Scientist: The target is a universal stress protein from Betaproteobacteria.

Target sequence: MFQHLLLPVDGSPLSEAAFSKALVFAREARARVTVIRVIPDFHVYTYQVELLADTRTRFVQEATRNAAEYLRTLAAEAEAADVSCETLSVIHDHPYEAIIQAAQERACDLIVMASHGRRGLQGVLIGSETNKVLTHSTIPVLVYR

Starting binder sequence: MDEIVEELVKELGLNEEQKKELEKYYEDYKKEGALALWPLIEYISKAAGKSLAFVAEVVFDVFKQAQ

The two are predicted to dock like this:
Amino acid sequence: MFQHLLLPVDGSPLSEAAFSKALVFAREARARVTVIRVIPDFHVYTYQVELLADTRTRFVQEATRNAAEYLRTLAAEAEAADVSCETLSVIHDHPYEAIIQAAQERACDLIVMASHGRRGLQGVLIGSETNKVLTHSTIPVLVYR
Amino acid sequence: MDEIVEELVKELGLNEEQKKELEKYYEDYKKEGALALWPLIEYISKAAGKSLAFVAEVVFDVFKQAQ
């Protein structure tokens, strides 16, 4: 029986629906969950890099604070559903790599995620990061559409 | 007759009408892969009266054995 689910989230309606469905699943399995938010790193490749260092620090701090606040609301939802929940935010340029690495480091045995994120384009059934997770994961992946 | 469908029917105690319907969901899975897996699991959960988590474990085990 599954014991520890990894639940990637990005604030999109579909990712939140996947999260809510995964809580029902986790409660049935008596599994705990780790909710992960991957934050893209701030990159500026100009001769003004030194002038923008303070701007990067402020951007990362604000993005991290926003992620922590968002994850707290999801942890509260998990608590209300009687599901043990840990939260994780990671700064990484490649969400699929961060997701797979987190699953390995935390010994997760199932990944439950949305088929696409915030930028689900018309006609796109599966997002590139979700497809990369499916391709590279060594553990089962359930995709919510 | 598809061996995966037969194994799922056996493991989950499905009757012939449920097997016929399961075949439809499994055909969708063969065409769409991971995108059709959740509806397949949901149908079996409803048909067998088992939790989604239990059914998911059985489905993944059956798929792994078929490799």
């Amino acid at each position: 029986m599954f014991q520890h689910l990894l639940l990637p989230v990005d604030g999109s309606p579909l990712s939140e629906a996947a999260f809510s469905k995964a809580l029902v699943f986790a409660r049935e399995a008596r599994a705990r969950v780790t909710v992960i938010r991957v934050i893209p790193d701030f990159h500026v490749y100009t001769y003004q890099v030194e002038l923008l260092a303070d701007t990067r620090t402020r951007f990362v701090q604000e993005a991290t604070r926003n992620a922590a606040e968002y994850l707290r609301t999801l942890a509260a939802e998990a608590e209300a559903a009687d599901v043990s929940c840990e939260t994780l935010s990671v700064i990484h340029d490649h969400p699929y790599e961060a997701i797979i690495q987190a699953a390995q480091e935390r010994a997760c045995d199932l990944i439950v995620m949305a088929s696409h994120g915030r930028r689900g384009l018309q006609g796109v059934l599966i997002g590139s990061e979700t497809n990369k997770v499916l391709t590279h994961s060594t553990i089962p992946v359930l995709v919510y559409r | 007759m598809d061996e995966i469908v037969e194994e799922l029917v056996k493991e989950l105690g499905l009757n012939e009408e449920q097997k016929k319907e399961l075949e439809k969901y499994y055909e969708d899975y063969k065409k769409e892969g991971a995108l059709a897996l959740w509806p397949l699991i949901e149908y079996i959960s409803k048909a067998a009266g088992k939790s989604l988590a239990f059914v998911a474990e059985v489905v993944f085990d059956v798929f792994k054995q078929a490799q």

The structures and binding effects discussed here, however plausible, are computed rather than measured.

What does E57S do in the binder?

Colleague: It gives a predicted gain and becomes the parent sequence. In binder helix 4, E57 lies against target M1 and hydrogen-bonds to its backbone, whereas serine rests against target F2. A small, uncharged side chain may fit better beside that aromatic ring. The gain comes even though binder E42 loses its salt bridge to target K21.

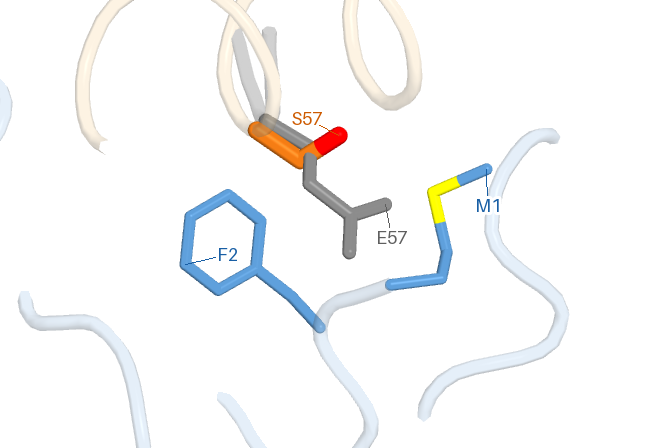
E57S beside target M1 and F2, with the old side chain gray, the new one orange and target residues blue. These views use one predicted model apiece and draw its polar contacts as dashes; the text goes by what most predictions agree on, which may be fewer bonds.

Scientist: How does E11R compare?

Colleague: It ranks about the same, so the parent sequence stays. Position 11 is in binder helix 1, and neither glutamate nor arginine keeps contact with the target, which probably explains why reversing the charge matters so little.

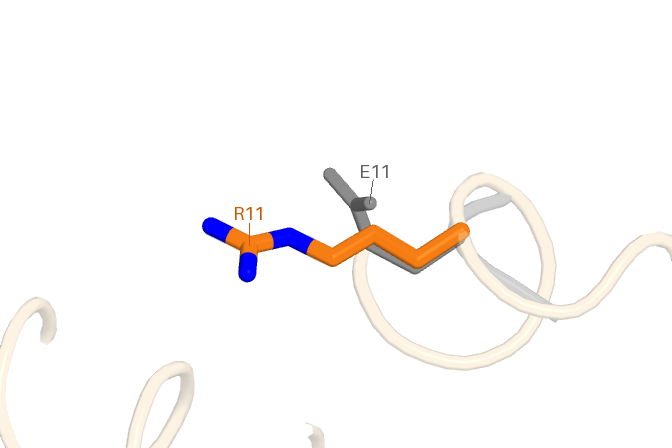
E11R, with no target residue near enough to draw.

Scientist: What about L37A/F60M?

Colleague: That is a large predicted loss. In the parent sequence, L37 of helix 3 and F60 of helix 4 both meet target L142, and F60 also touches target F2 and P140. The variant cannot be placed reliably on the target, so its contacts are unknown. Shortening the leucine and removing the ring plausibly undermines this hydrophobic cluster, but the two effects cannot be separated.

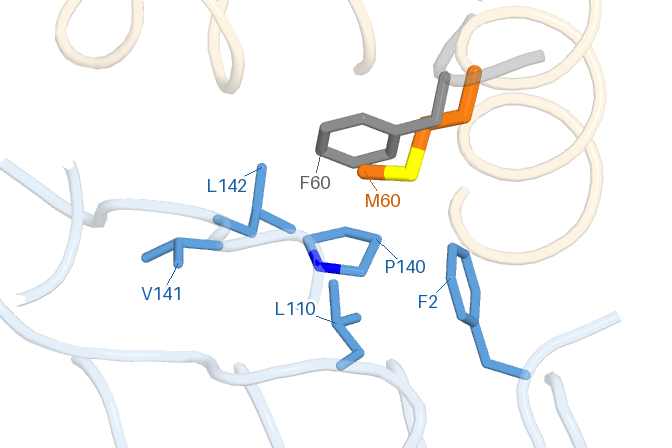
F60M among target F2, L110, P140, V141 and L142.

Scientist: And F60W by itself?

Colleague: It ranks far worse. Tryptophan keeps the contact with target P140 but gives up F2 and L142, and binder S57 also comes away from target F2. This single mutation shows that being aromatic and hydrophobic is not enough here. The larger double ring probably fits poorly where phenylalanine sits.

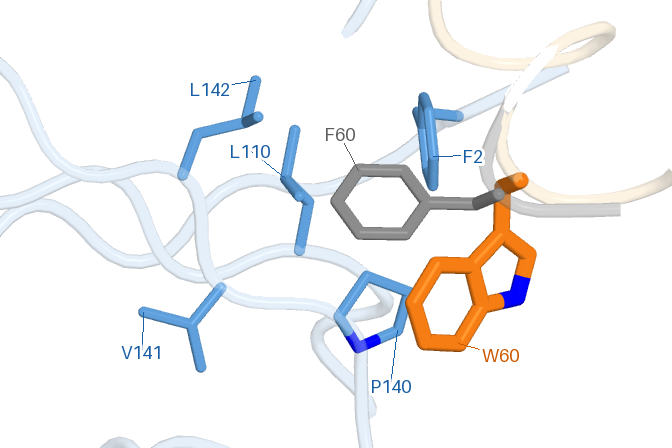
F60W with target F2, L110, P140, V141 and L142.

Scientist: What happens with S51T?

Colleague: The ranking is essentially unchanged, and the mutation is not kept. In the loop before binder helix 4, threonine leans on target E28 just as serine does, so its extra methyl group seems to add little. Binder S57 loses touch with target F2 at no evident cost.

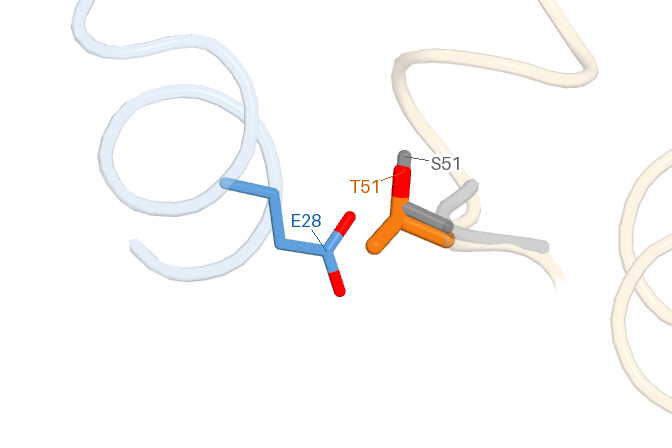
S51T next to target E28.

Scientist: How does A53S/F60I fare?

Colleague: It is a poorer predicted binder. In helix 4, S53 still touches target F25 and A29 but lacks alanine's backbone hydrogen bond to target E28. I60 reaches target F2 and P140 but not L142. Elsewhere, binder L35 gains a backbone hydrogen bond to target R145, binder I41 meets target L142, and the E42 salt bridge returns, without making up the difference. Either a polar hydroxyl beside F25 or the missing ring at 60 could be responsible.

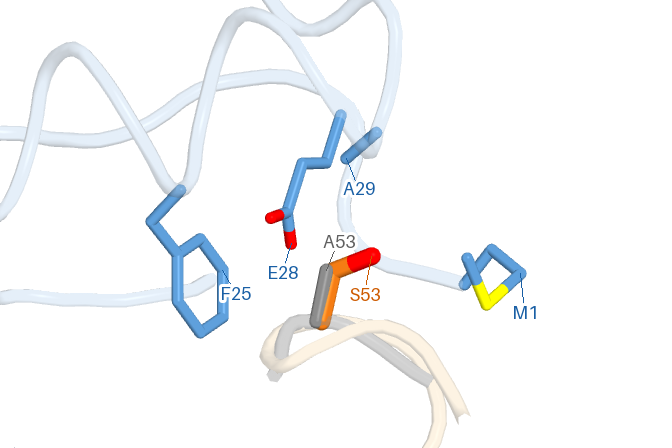
A53S near target M1, F25, E28 and A29.

Scientist: What is the result for Y43F/S57E?

Colleague: It is inferior by the score. Binder position 43, in helix 3, has no lasting target contact with either ring. Restoring E57 trades serine's contact with target F2 for the hydrogen bond to the target M1 backbone, and binder E42 again pairs with target K21. Since E57S alone is favorable, its reversal is the likelier cause, and S57 stays.

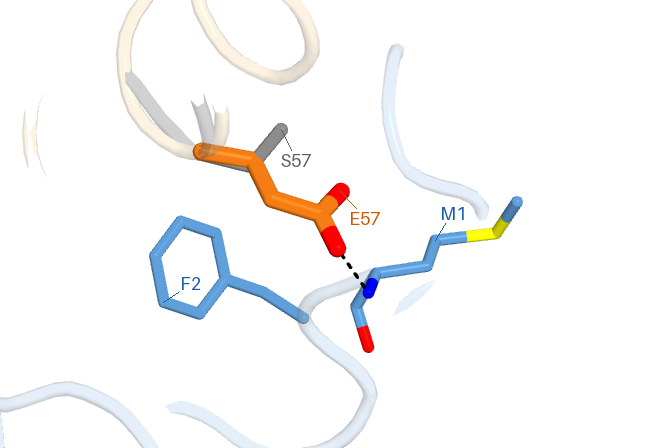
S57E alongside target M1 and F2.

Scientist: And L35G/L52H?

Colleague: This variant ranks worse. L35, in binder helix 3, nestles against target L125, I126 and R145, while glycine offers only a backbone hydrogen bond to R145. In helix 4, H52 keeps leucine's backbone hydrogen bond to target E28, adds another hydrogen bond to it, and presses against both E28 and F25. Binder A34 also reaches target V143, and the E42 salt bridge forms. Losing the hydrophobic side chain at 35, perhaps with some helix stability, may outweigh all this, though histidine could contribute too.

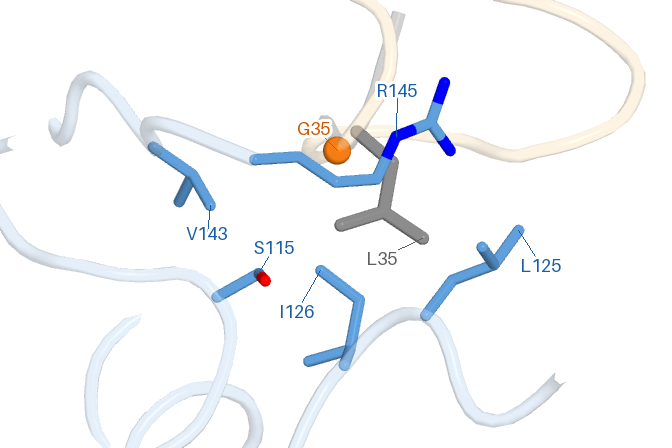
L35G with target S115, L125, I126, V143 and R145.

Scientist: What comes of L52I/F60W?

Colleague: A large predicted loss. The parent sequence has a backbone hydrogen bond from L52 to target E28 and seats F60 against target F2, P140 and L142, but the variant yields no trustworthy arrangement to compare. F60W is the natural suspect because it does so poorly alone, which leaves the effect of L52I unresolved.

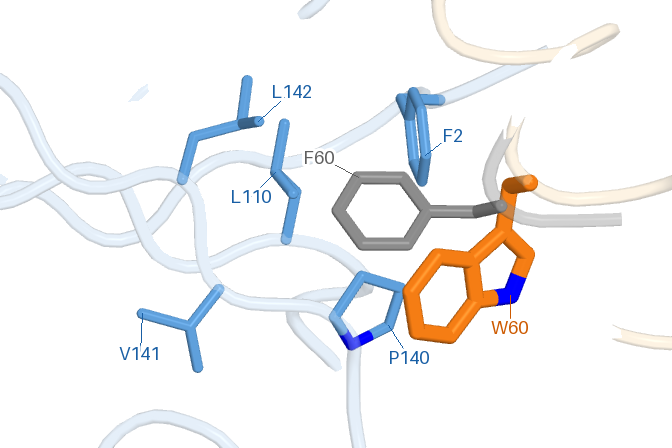
F60W near target F2, L110, P140, V141 and L142.

Scientist: Where does E42D/F60Y rank?

Colleague: Far worse than the parent sequence. In binder helix 3, E42 only grazes target K21, and the shorter aspartate holds no contact. Y60 keeps target F2 and P140 and hydrogen-bonds to the backbone of target V141, but loses L142, while binder S57 leaves target F2. Fitting a hydroxyl into this nonpolar patch may cost more than the bond returns, although E42D could share the blame.

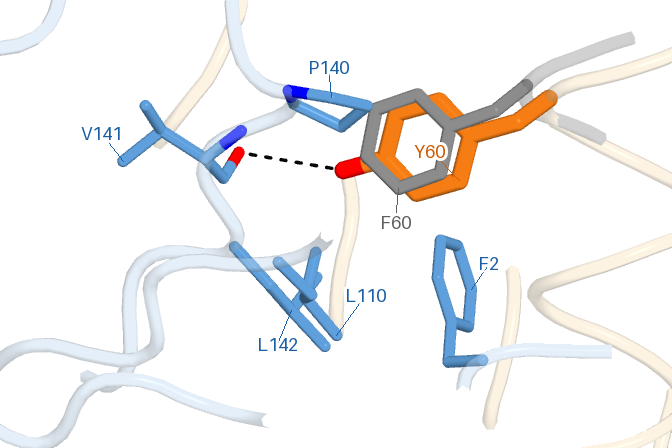
F60Y among target F2, L110, P140, V141 and L142.

Scientist: What about I41L/L52K?

Colleague: It is a poorer predicted binder. In helix 3, L41 settles against target L142, which isoleucine merely brushes, and binder A34 picks up target V143. K52 retains the backbone hydrogen bond to target E28 but forms no salt bridge with it, despite the opposite charges. These contacts do not explain the loss.

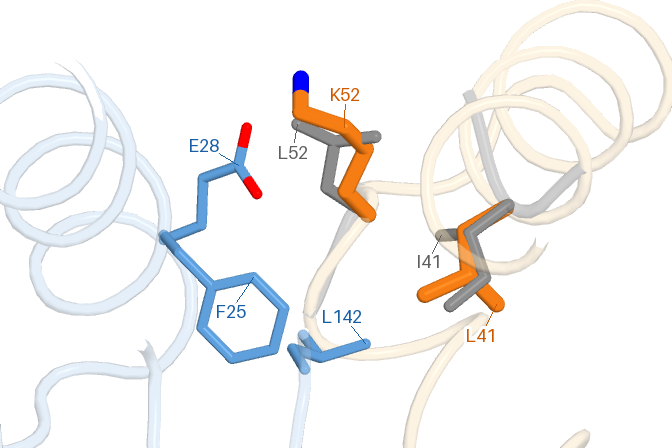
I41L/L52K with target F25, E28 and L142.

Scientist: How does S51T/F54Y turn out?

Colleague: It is about level with the parent sequence, and neither mutation is kept. Binder position 51 still touches target E28, and in helix 4 tyrosine lies against target M1 as F54 does. Both conservative changes preserve their partners, consistent with the neutral result.

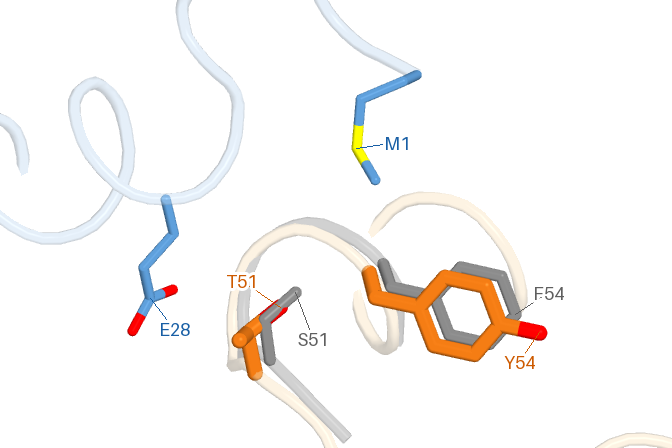
S51T/F54Y beside target M1 and E28.

Scientist: And F54L?

Colleague: There is no appreciable predicted change, so F54 stays. Leucine takes over the contact with target M1, although binder S57 slips off target F2. The flexible methionine apparently accepts an aliphatic partner as readily as an aromatic one.

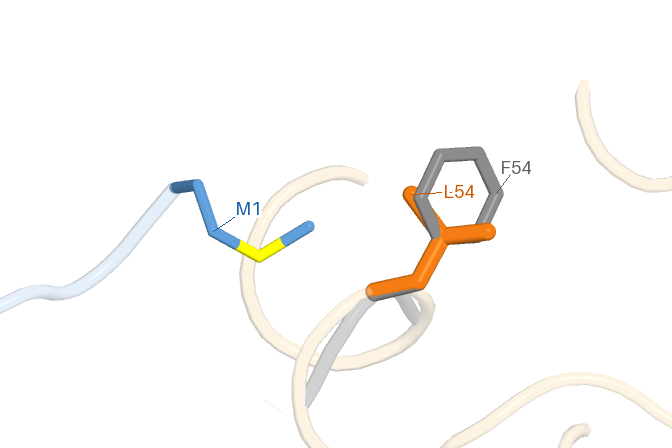
F54L next to target M1.

Scientist: What does E6R/L52M do?

Colleague: It is superior by the score, and both mutations join E57S in the parent sequence. M52 keeps the backbone hydrogen bond to target E28 and adds contact with target F25, plausibly because its flexible, sulfur-containing chain suits an aromatic ring. Position 6, in binder helix 1, has no persistent target contact before or after. Methionine is thus the more obvious explanation, but an indirect effect of the charge reversal remains possible.

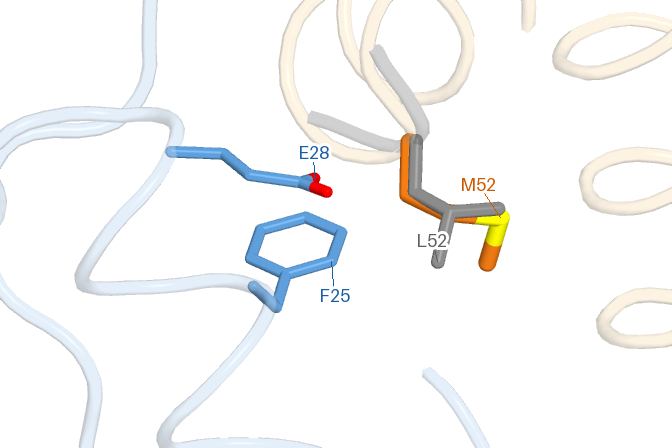
L52M alongside target F25 and E28.

Scientist: How does L35E/A56G compare with that?

Colleague: It ranks far worse, and the binder shifts on the target. E35 forms a salt bridge with target R145, hydrogen-bonds to the target I126 backbone and touches S115, but loses leucine's contact with target L125 and its backbone bond to R145. In helix 4, A56 rests on target F25, whereas glycine only skims target F2. A charge beside hydrophobic residues and a glycine within a helix are both plausible liabilities.

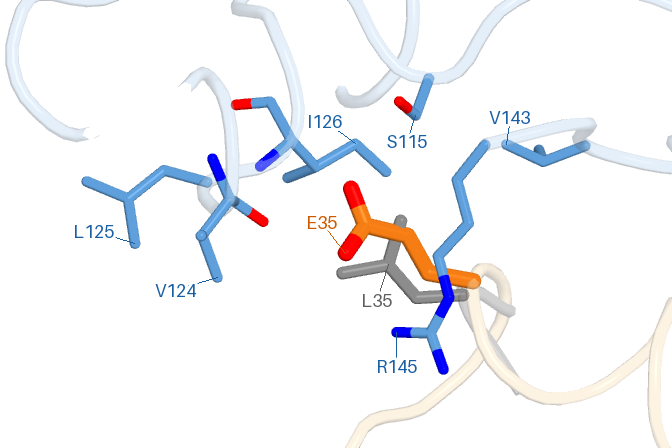
L35E with target S115, V124, L125, I126, V143 and R145.

Scientist: What happens with E32D/A53V?

Colleague: The pair brings a predicted loss. E32, in binder helix 2, makes a salt bridge to target R145 that aspartate loses, presumably because it is too short. V53 keeps alanine's contacts with target F25 and A29 and adds E28, but binder M52 loses its backbone hydrogen bond to that glutamate. The missing salt bridge could be responsible, as could a branched valine sitting awkwardly in the helix.

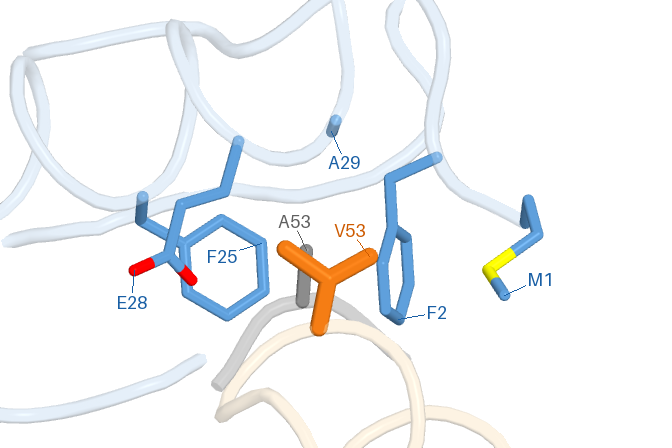
A53V among target M1, F2, F25, E28 and A29.

Scientist: And E11R on the current parent sequence?

Colleague: The ranking again hardly moves, and E11 stays. Neither side chain engages the target from helix 1, so this position appears indifferent to the swap in both backgrounds.

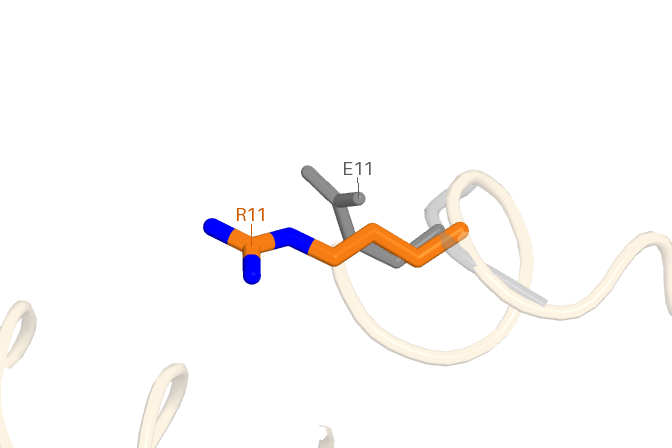
E11R, with no target residue close enough to show.

Scientist: What does M52A/A53P give?

Colleague: A predicted gain, and both mutations are kept. A52 still touches target F25, though the backbone hydrogen bond to target E28 goes. P53 retains target F25 and A29 and adds M1 and E28. Proline is often comfortable in a helix's first turn, so it may stiffen the start of helix 4 while supplying a compact nonpolar surface. Binder A34 and W38 both gain target V143 and E42 regains target K21, while binder S51 leaves target E28. The binder may be seated better overall, but neither mutation can take sole credit.

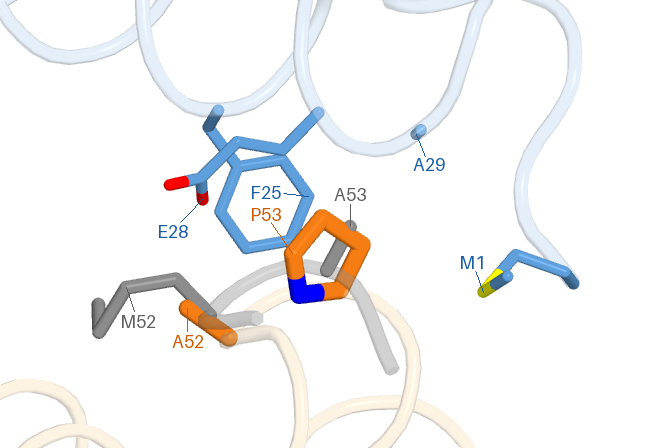
M52A/A53P with target M1, F25, E28 and A29.

Scientist: Which design is best overall?

Colleague: That variant, which carries E6R/L52A/A53P/E57S relative to the start. It ranks far better than the starting design, and its interface is predicted with confidence.

Final binder sequence: MDEIVRELVKELGLNEEQKKELEKYYEDYKKEGALALWPLIEYISKAAGKSAPFVASVVFDVFKQAQ

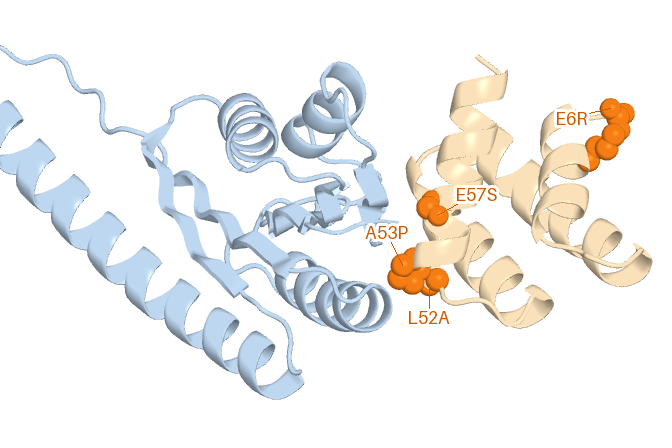
The whole final complex, with the target pale blue, the binder pale orange and side chains that differ from the start as orange spheres.

Scientist: So what does this target want from a binder?

Colleague: The predictions favor a closely fitted hydrophobic face on binder helices 3 and 4. On helix 3, L35 covers target L125 and I126, A34 meets target L134 and V143, and L37 meets target L142. Binder W38 spans target K21, V112 and L142 through Y144, although it and A34 are never varied. On helix 4, phenylalanine is favored at 60, against target F2 and P140. Every variant replacing it ranks worse, though only tryptophan is tried alone. Its contact with target L142 is absent from the final design, so shape probably matters more than that one contact.

Around target F25 and the target's N-terminus, the predictions favor compact binder residues: A52 together with P53, alanine at 56, and serine over glutamate at 57. Binder position 54 accepts phenylalanine, tyrosine or leucine. Glutamate at 32 has the reach to pair with target R145, while the salt bridge from binder E42 to target K21 appears in better and poorer variants alike.

They argue against enlarging F60 and, with less certainty because the mutations come in pairs, against trimming L37, putting glycine at 35 or 56, or placing a charge at 35. Variants that gain hydrogen bonds or salt bridges while giving up hydrophobic contacts tend to be poorer predicted binders.